Researcher: The site we want to cover on this protein is chemically mixed. Strand residues offer asparagine, glutamine and arginine, which want polar partners, right beside valine, phenylalanine and proline, which want greasy ones. A binder has to satisfy both within a small area. The target is pyrimidine/purine nucleoside phosphorylase from Massilia, possibly one domain of it, and the starting binder is a nanobody.

Target sequence: MGNSQFDHVSVTKKANIYFDGKCISHNLVFPDQTRKTLGVIMPGTLTFGTDTPEVMEIVQGKCRARIGPDGEWKTYEGGQQFRVPGQSSFEIEVSEPVHYVCHFSNQ

Starting nanobody: QVQLVESGGGLVQAGGSLRLSCAASGRTEDIISSGWFRQAPGKERDIVAAIDARSGITYYADSVKGRFTISRDNAKNTVYLQMNSLKPEDTAVYYCNAIFPDPEVNGLSVSWGQGTQVTVSS

Backbone model:
């Protein structure tokens, strides 16, 4: 199946806490200096802005998401991912707690 | 904040060697990872090598494996890049960087040096 763990990463101890605890994540730094966040989104509807392009990898859970306020909703479950353009936003509606990895573009 | 200064660039013939230095100052104990990147004219800045400040685990781009070595001198707060068997395609401006915690910017920030030119002639 998919890889369930990261090895040899530095994890920042202080969590990022968003939306009164509905989204919590930690920053990761890999040996090649790739940066990612590893997090959980609890059930609810949240809007995130993006600066650089991102890939939202859904490790577990169930949600639907759309890019921008006029975007088409699409459903995602564990093992699926979606891309978000830079300088944009996405809205995510979580029905079962989402465990995710956020991948940032190089830079 | 962390401030970085590169040195050691220059002109060298193919097959030659250079050693780059990156001296760090400021909050150097907070550094998580230090690295070397390079940028040729009209191209994006690409990673060359990196070293984790605590574990010492290193990373090398495939194009430099076996030829370049990154190392760190903790007493001098300096990171080195030993470049051997240089090729014309190694010609670029080389930048060092450091990743460190910054509570004001999503937990992490990156500092860059000003760059040092490496030119490898045939």
């Amino acid at each position: 199946m998919g890889n369930s763990q990261f090895d040899h990463v530095s994890v920042t101890k202080k969590a990022n806490i968003y939306f009164d605890g509905k989204c919590i994540s930690h920053n990761l730094v890999f040996p090649d200096q790739t940066r990612k966040t590893l997090g959980v989104i609890m059930p609810g509807t949240l809007t995130f802005g993006t600066d650089t392009p991102e890939v939202m990898e859904i490790v577990q859970g169930k949600c639907r998401a759309r890019i921008g306020p006029d975007g088409e909703w699409k459903t995602y479950e564990g093992g699926q991912q979606f891309r978000v353009p830079g300088q944009s936003s996405f809205e995510i509606e979580v029905s079962e707690p989402v465990h995710y990895v956020c991948h940032f573009s190089n830079q | 904040q962390v401030q970085l200064v590169e040195s050691g660039g220059g002109l060298v013939q193919a097959g030659g060697s250079l050693r780059l230095s990156c001296a760090a100052s400021g909050r150097t104990e907070d550094i998580i990872s230090s690295g070397w990147f390079r940028q040729a004219p009209g191209k994006e800045r690409d990673i060359v090598a990196a070293i984790d400040a605590r574990s010492g685990i290193t990373y090398y781009a495939d194009s430099v494996k076996g030829r370049f070595t990154i190392s760190r001198d903790n007493a001098k707060n300096t990171v080195y890049l030993q470049m051997n068997s240089l090729k014309p395609e190694d010609t670029a401006v080389y930048y060092c960087n450091a990743i460190f915690p910054d509570p004001e910017v999503n937990g992490l920030s990156v500092s860059w040096g000003q760059g040092t030119q490496v030119t490898v002639s045939s």

Modeller: Residue numbers simply count along each chain as shown, so they do not follow an antibody numbering scheme. Nothing here is measured: the structures are computed, and each effect is judged from an interface score given by a structure prediction model. In the starting model, the target's Gln33 sits at the centre. The binder's Ser33 in CDR1 and Asn97 in CDR3 both hydrogen-bond to it, and Phe37 and Ala50 pack against it. Around that polar centre, Ile32, Ile99 and Leu108 cover the target's Val29, Asn27 and Arg35, while Ile57, Tyr59 and Ile47 lie over His8, Pro31 and Asp32.

Researcher: Take Tyr59 first, in CDR2. It packs on the target's Pro31 and Asp32. What happens with Y59N, which trades an aromatic ring for a small amide?

Modeller: Predicted affinity stays about where it was, so the starting design is kept. Asn59 still packs on Pro31 and Asp32, and the binder's Asn106 gains a hydrogen bond to the target's Tyr18. The ring is probably not essential here, since a smaller polar side chain holds the same two neighbours.

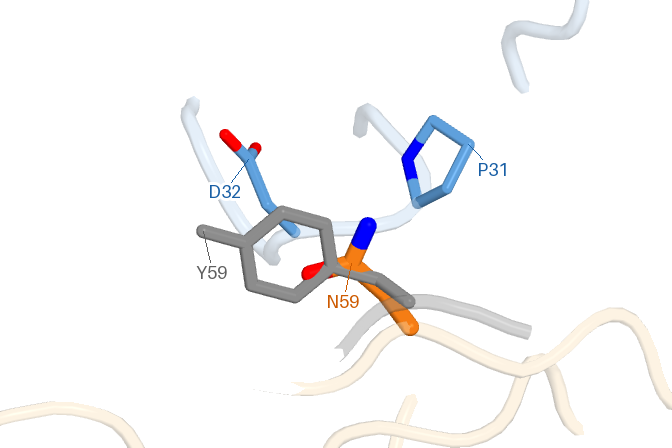
Close-up of Y59N with the target's Pro31 and Asp32; the old side chain is gray, the new one orange and the target's residues blue. Here and below, any dashes link polar atoms that lie close in one sampled model; the text goes by what most predictions agree on, which may be fewer bonds.

Researcher: Next, three replacements together: I32F and S33P in CDR1, and I99L in CDR3. Ile32 packs on the target's Val29, Ser33 hydrogen-bonds to and packs on Gln33, and Ile99 covers Val29, Gln33 and Arg35.

Modeller: This variant loses ground: predicted affinity decreases, and the starting design stays in place. Neither Phe32 nor Pro33 holds a steady contact with the target, and Leu99 keeps Val29 and Arg35 but not Gln33. New hydrogen bonds from the backbones of Arg45 and Val105 do not make up for this. Proline's side chain cannot hydrogen-bond as serine's can, which may contribute, but the three replacements cannot be separated.

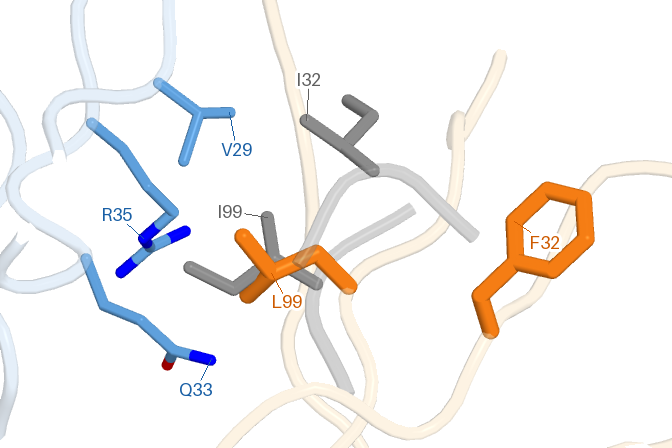
Close-up of I99L and I32F with the target's Val29, Gln33 and Arg35, the old binder laid onto the new pose.

Researcher: Another trio: D52L in CDR2, with V105I and N106G in CDR3. Asp52 hydrogen-bonds to the target's Ser10, Val105 has no steady contact, and Asn106 only grazes Asn16 and Tyr18. That gives up a polar contact for a greasy side chain.

Modeller: Predicted affinity increases, and this variant becomes the best design so far. Leu52 now packs on the target's Pro31, Ile105 still has no steady contact, and Gly106 lightly touches Asn16, Tyr18 and Asn27. The whole pose shifts as well. A nonpolar side chain suits proline, so Leu52 may be helping, but the gain belongs to the trio until something isolates it.

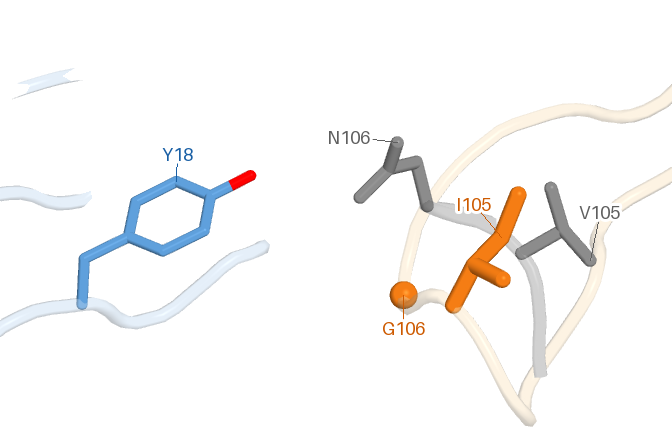
Close-up of N106G and V105I with the target's Tyr18.

Researcher: Building on that, what about A50W and Y59I in CDR2 with G107F in CDR3? Ala50 packs on the target's Gln33, Tyr59 on Pro31 and Asp32, and Gly107 brushes Asn16 and Asn27.

Modeller: Predicted affinity decreases sharply, and the replacements are dropped. The model no longer places the binder on the target with any confidence, so there are no new contacts to interpret. Two of the changes put a large aromatic where there was almost no side chain, so crowding is a plausible cause, though the variant cannot say which replacement matters most.

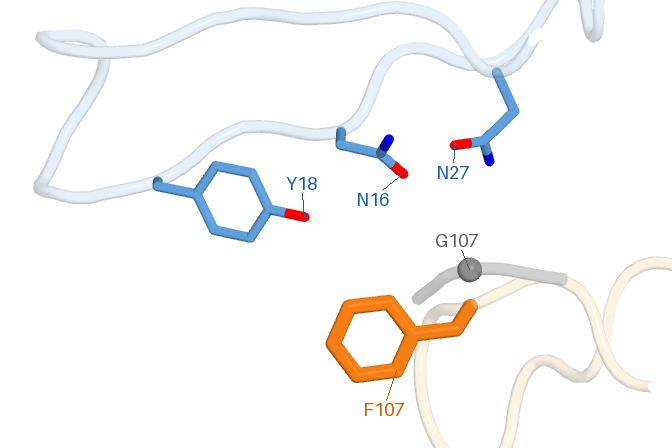
Close-up of G107F with the target's Asn16, Tyr18 and Asn27, the variant laid onto the earlier design's pose.

Researcher: Now a single change at the polar centre: N97Y in CDR3. Asn97 hydrogen-bonds to the target's Gln33. Tyrosine can also hydrogen-bond, but it is much larger.

Modeller: There is a large drop in predicted affinity, so Asn97 stays. The binding arrangement is no longer predicted reliably, and nothing can be said about what Tyr97 touches. Since tyrosine keeps some polarity, its bulk is the likelier problem.

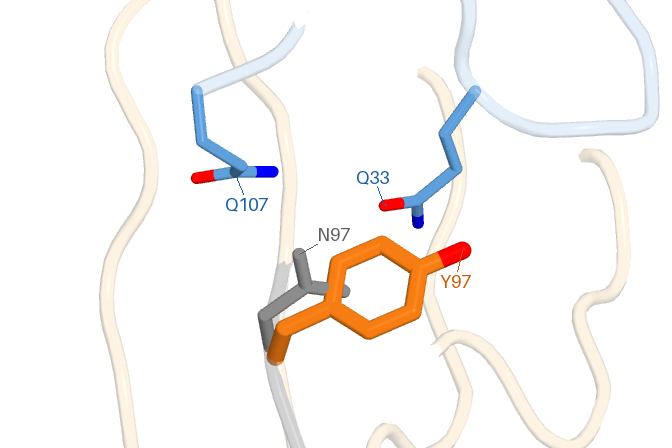
Close-up of N97Y with the target's Gln33 and Gln107, the variant laid onto the earlier design's pose.

Researcher: Position 106 is now glycine, lightly touching the target's Asn16, Tyr18 and Asn27. Would G106L add useful greasy contact?

Modeller: It does not: predicted affinity decreases, and Gly106 remains. Leu106 only skims Asn16, while Ile99 and Leu108 both lose their packing on the target's Arg35. A bulky nonpolar side chain probably finds little to pair with beside an asparagine.

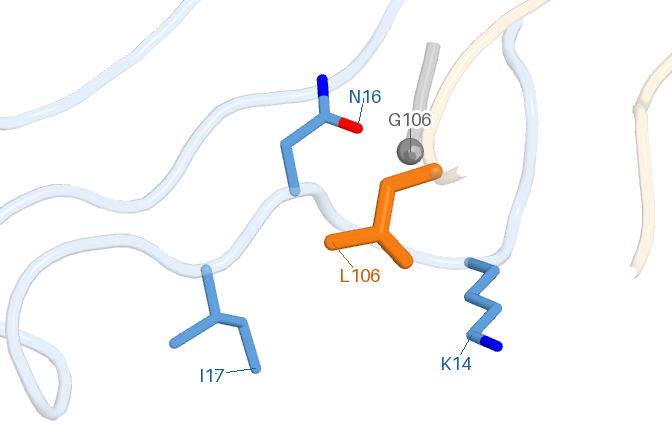
Close-up of G106L with the target's Lys14, Asn16 and Ile17.

Researcher: Then G35S in CDR1. Gly35 makes only slight contact with the target's Gln33, and serine is about the smallest polar side chain available.

Modeller: Even so, predicted affinity falls a long way, and the best design so far is unchanged. The model loses its confident placement of the binder. Glycine has no side chain, so the likely reading is that this spot has no room to spare.

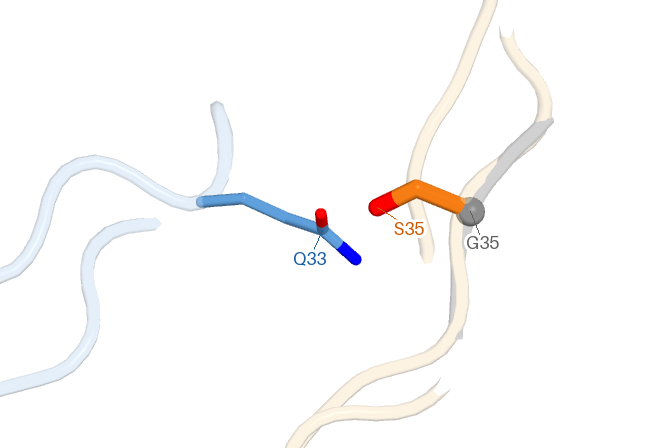
Close-up of G35S with the target's Gln33, the variant laid onto the earlier design's pose.

Researcher: Ala50 was changed earlier only in company. What does A50L do alone, given that Ala50 packs on the target's Gln33?

Modeller: Alone, it is enough to make predicted affinity decrease steeply, so alanine is retained. Once more, no dependable pose remains from which to read Leu50's contacts. Leucine is nonpolar like alanine but larger, which points to size as the probable difficulty.

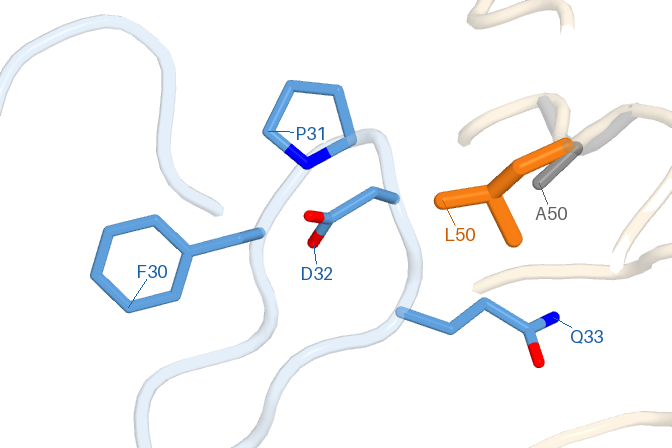
Close-up of A50L with the target's Phe30, Pro31, Asp32 and Gln33, the variant laid onto the earlier design's pose.

Researcher: Leu52 arrived with two other replacements and packs on the target's Pro31. How does L52V compare, with a shorter side chain of the same character?

Modeller: Predicted affinity is essentially unchanged, and Leu52 is kept. Val52 lightly touches Ser10 and Pro31 instead of packing firmly, and Ile99 loses its contact with the target's Arg35. Both side chains are nonpolar, which may be why the exchange is tolerated. The test does not show how much leucine gained over the original aspartate.

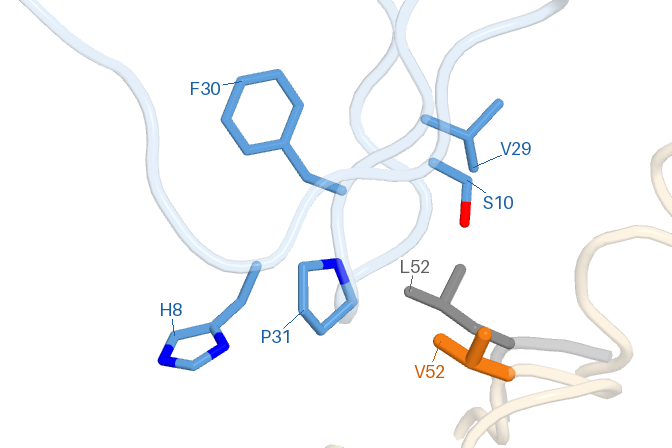
Close-up of L52V with the target's His8, Ser10, Val29, Phe30 and Pro31.

Researcher: Ile99 in CDR3 packs on the target's Val29, Gln33 and Arg35, two of them polar. Could I99Q serve as well?

Modeller: About equally well, by this prediction: affinity neither rises nor falls noticeably, and Ile99 is retained. Gln99 packs on the target's Gln33 and hydrogen-bonds to its backbone, but gives up Val29 and Arg35, and Leu108 loses Asn27. The new polar contact probably offsets the lost packing.

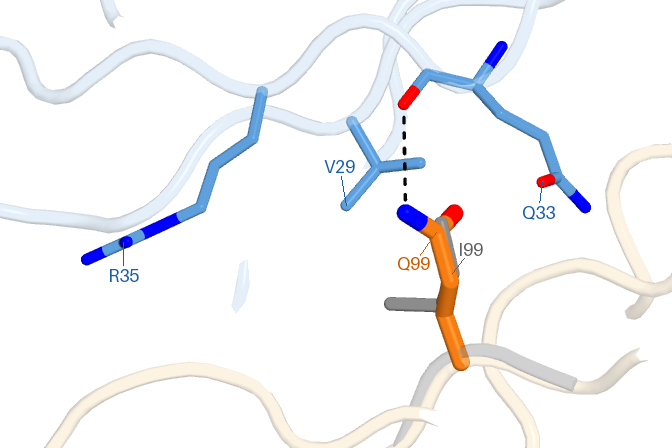
Close-up of I99Q with the target's Val29, Gln33 and Arg35.

Researcher: Back to Asn97 and its hydrogen bond to the target's Gln33. N97S is smaller but still polar.

Modeller: Predicted affinity decreases, less severely than with tyrosine, and asparagine stays. Ser97 still hydrogen-bonds to Gln33, Ser33 adds a backbone hydrogen bond to the same residue, and Leu108 and Val110 gain packing on Val29 and Arg35. Only Ile47's contact with Asp32 disappears. The contacts therefore do not really explain the loss. Serine's shorter side chain may simply fill the space less well.

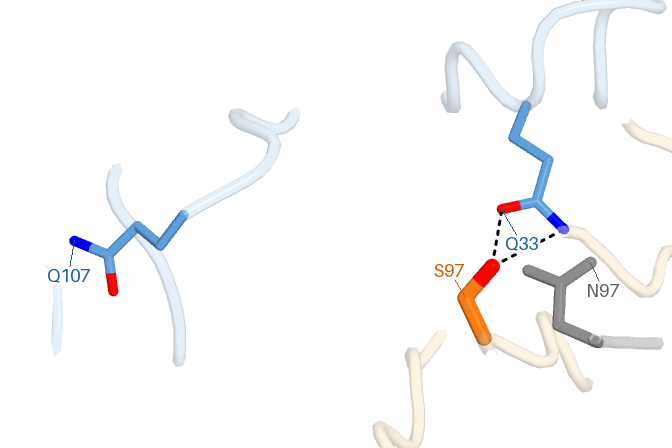
Close-up of N97S with the target's Gln33 and Gln107.

Researcher: Three more together: S33Y in CDR1, I57E in CDR2 and L108V in CDR3. Ser33 hydrogen-bonds to the target's Gln33, Ile57 packs on His8 and Pro31, and Leu108 packs on Asn27 and Arg35.

Modeller: Predicted affinity drops heavily, and all three are set aside. The pose becomes too uncertain to assign contacts to any of the new residues. Putting a charged glutamate in place of an isoleucine that packs on proline is one plausible fault, and tyrosine's size at position 33 is another. This variant cannot divide the blame.

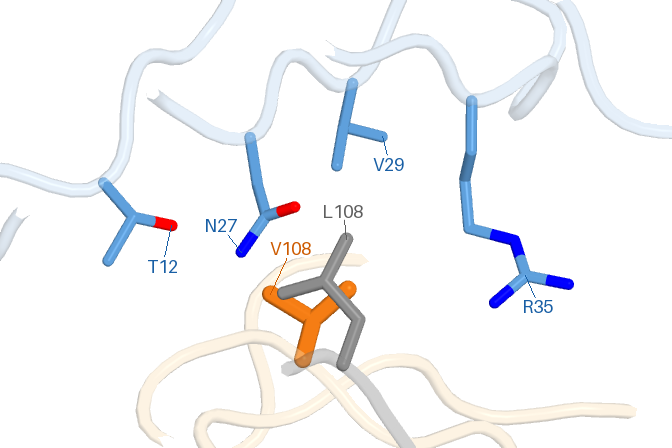
Close-up of L108V with the target's Thr12, Asn27, Val29 and Arg35.

Researcher: At position 35, serine was polar as well as larger than glycine. Does a nonpolar side chain, G35L, do any better beside the target's Gln33?

Modeller: No, predicted affinity again decreases by a large margin, and Gly35 is kept. The model cannot settle on a trustworthy pose. Since a polar and a nonpolar side chain both fail here, added size is the simplest shared explanation.

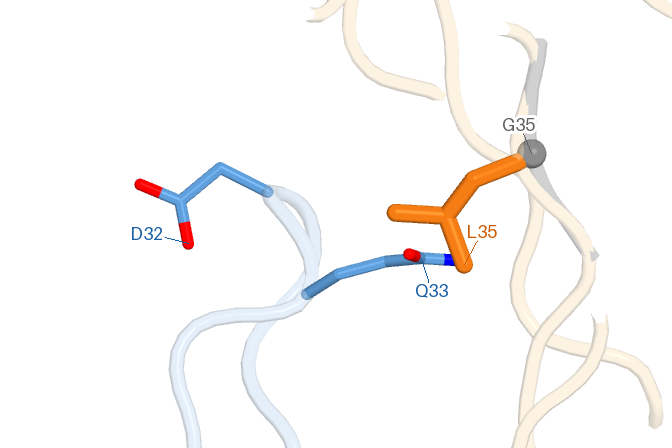
Close-up of G35L with the target's Asp32 and Gln33, the variant laid onto the earlier design's pose.

Researcher: What about I32V and G35T in CDR1 with G106N in CDR3, which restores the original asparagine? Ile32 packs on the target's Val29, Gly35 grazes Gln33, and Gly106 lightly touches Asn16, Tyr18 and Asn27.

Modeller: The result is a severe decrease in predicted affinity, and the best design so far stands. Confidence in the binding pose is lost, so the new contacts are unknown. Threonine at position 35 is a reasonable suspect, because it too adds bulk where glycine sits. The effects of Val32 and Asn106 stay hidden.

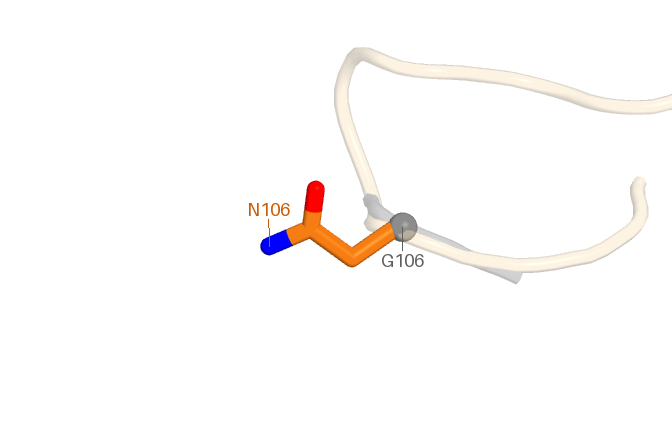
Close-up of G106N, the variant laid onto the earlier design's pose, with no target residue close enough to be drawn.

Researcher: One more question about Asn97, which hydrogen-bonds to the target's Gln33: what if the side chain is purely greasy, as in N97I?

Modeller: Predicted affinity plunges, and asparagine holds its place. No reliable pose survives to show where Ile97 goes. Isoleucine's side chain cannot hydrogen-bond, so it probably leaves the polar Gln33 without a partner.

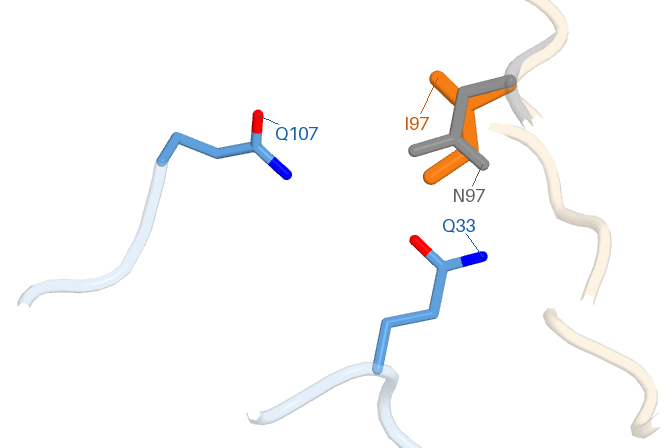
Close-up of N97I with the target's Gln33 and Gln107, the variant laid onto the earlier design's pose.

Researcher: Ser34, in CDR1, barely reaches the target's Gln33. Does S34G matter?

Modeller: Hardly at all: predicted affinity holds level, and Ser34 is kept. Gly34 touches Gln33 just as lightly. The serine side chain probably contributes little, so there is little to lose.

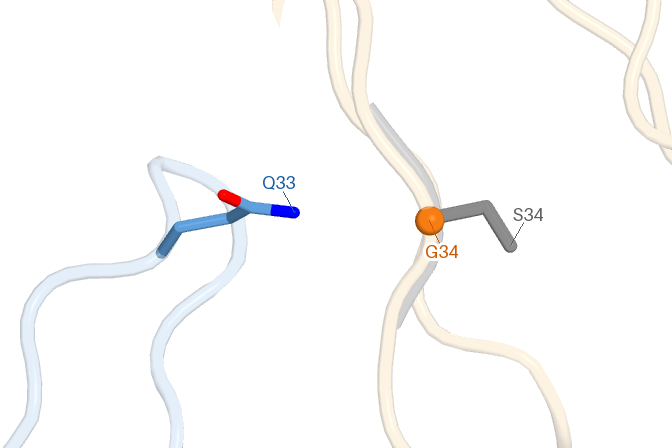
Close-up of S34G with the target's Gln33.

Researcher: And P101L, in CDR3? Pro101 has no steady contact with the target.

Modeller: Predicted affinity increases, and this variant becomes the best design so far. Leu101 packs on the target's Thr12, which the binder did not hold before. Leucine's flexible nonpolar side chain can probably cover the methyl group of threonine. As the only replacement in this variant, it accounts for the predicted gain.

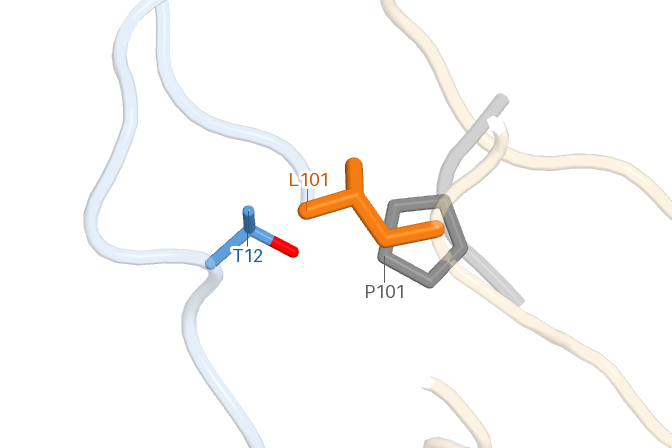
Close-up of P101L with the target's Thr12.

Researcher: Which design is best overall, then?

Modeller: This one, carrying D52L, V105I, N106G and P101L. It is predicted to bind better than the starting design, with moderate confidence in the modelled interface.

Final nanobody: QVQLVESGGGLVQAGGSLRLSCAASGRTEDIISSGWFRQAPGKERDIVAAILARSGITYYADSVKGRFTISRDNAKNTVYLQMNSLKPEDTAVYYCNAIFLDPEIGGLSVSWGQGTQVTVSS

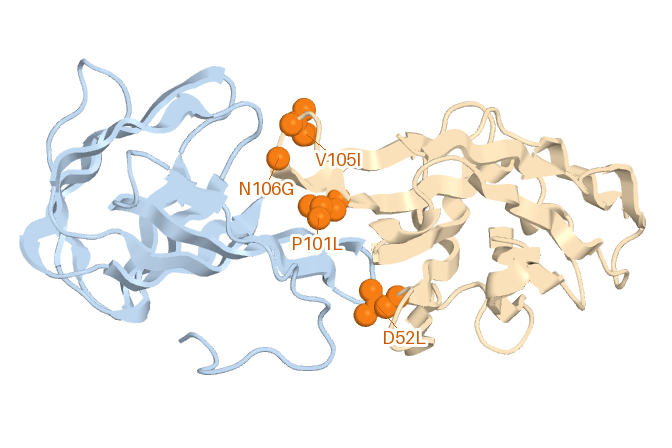
The whole final complex, target pale blue and binder pale orange, with the side chains that differ from the start as orange spheres.

Researcher: What does this target want from a binder?

Modeller: The predictions favor a compact polar centre over the target's Gln33, with nonpolar side chains around it. Asn97 is the clearest requirement: tyrosine, isoleucine and serine all lower predicted affinity, so both its size and its polarity seem to count. Next to it, positions 35 and 50 should stay small. Serine or leucine in place of Gly35, and leucine in place of Ala50, are each enough to cost the model its confident pose. Ser33 also bonds to Gln33 and is sensibly kept, although proline and tyrosine there were tried only alongside other changes.

Around that centre, a medium-sized nonpolar residue at position 52 suits the target's Pro31, with leucine and valine about equal, and leucine at position 101 adds useful cover on Thr12. Ile32, Ile57 and Leu108 pack well in the model, but their replacements were never tested alone, so keeping them is the cautious choice. Position 106 prefers glycine to leucine.

Some places are forgiving. Position 99 accepts isoleucine or glutamine, and position 34 serine or glycine. Position 59 took asparagine as well as tyrosine in the starting design. What to avoid is bulk pressed against Gln33, and the loss of Asn97's polar contact with it.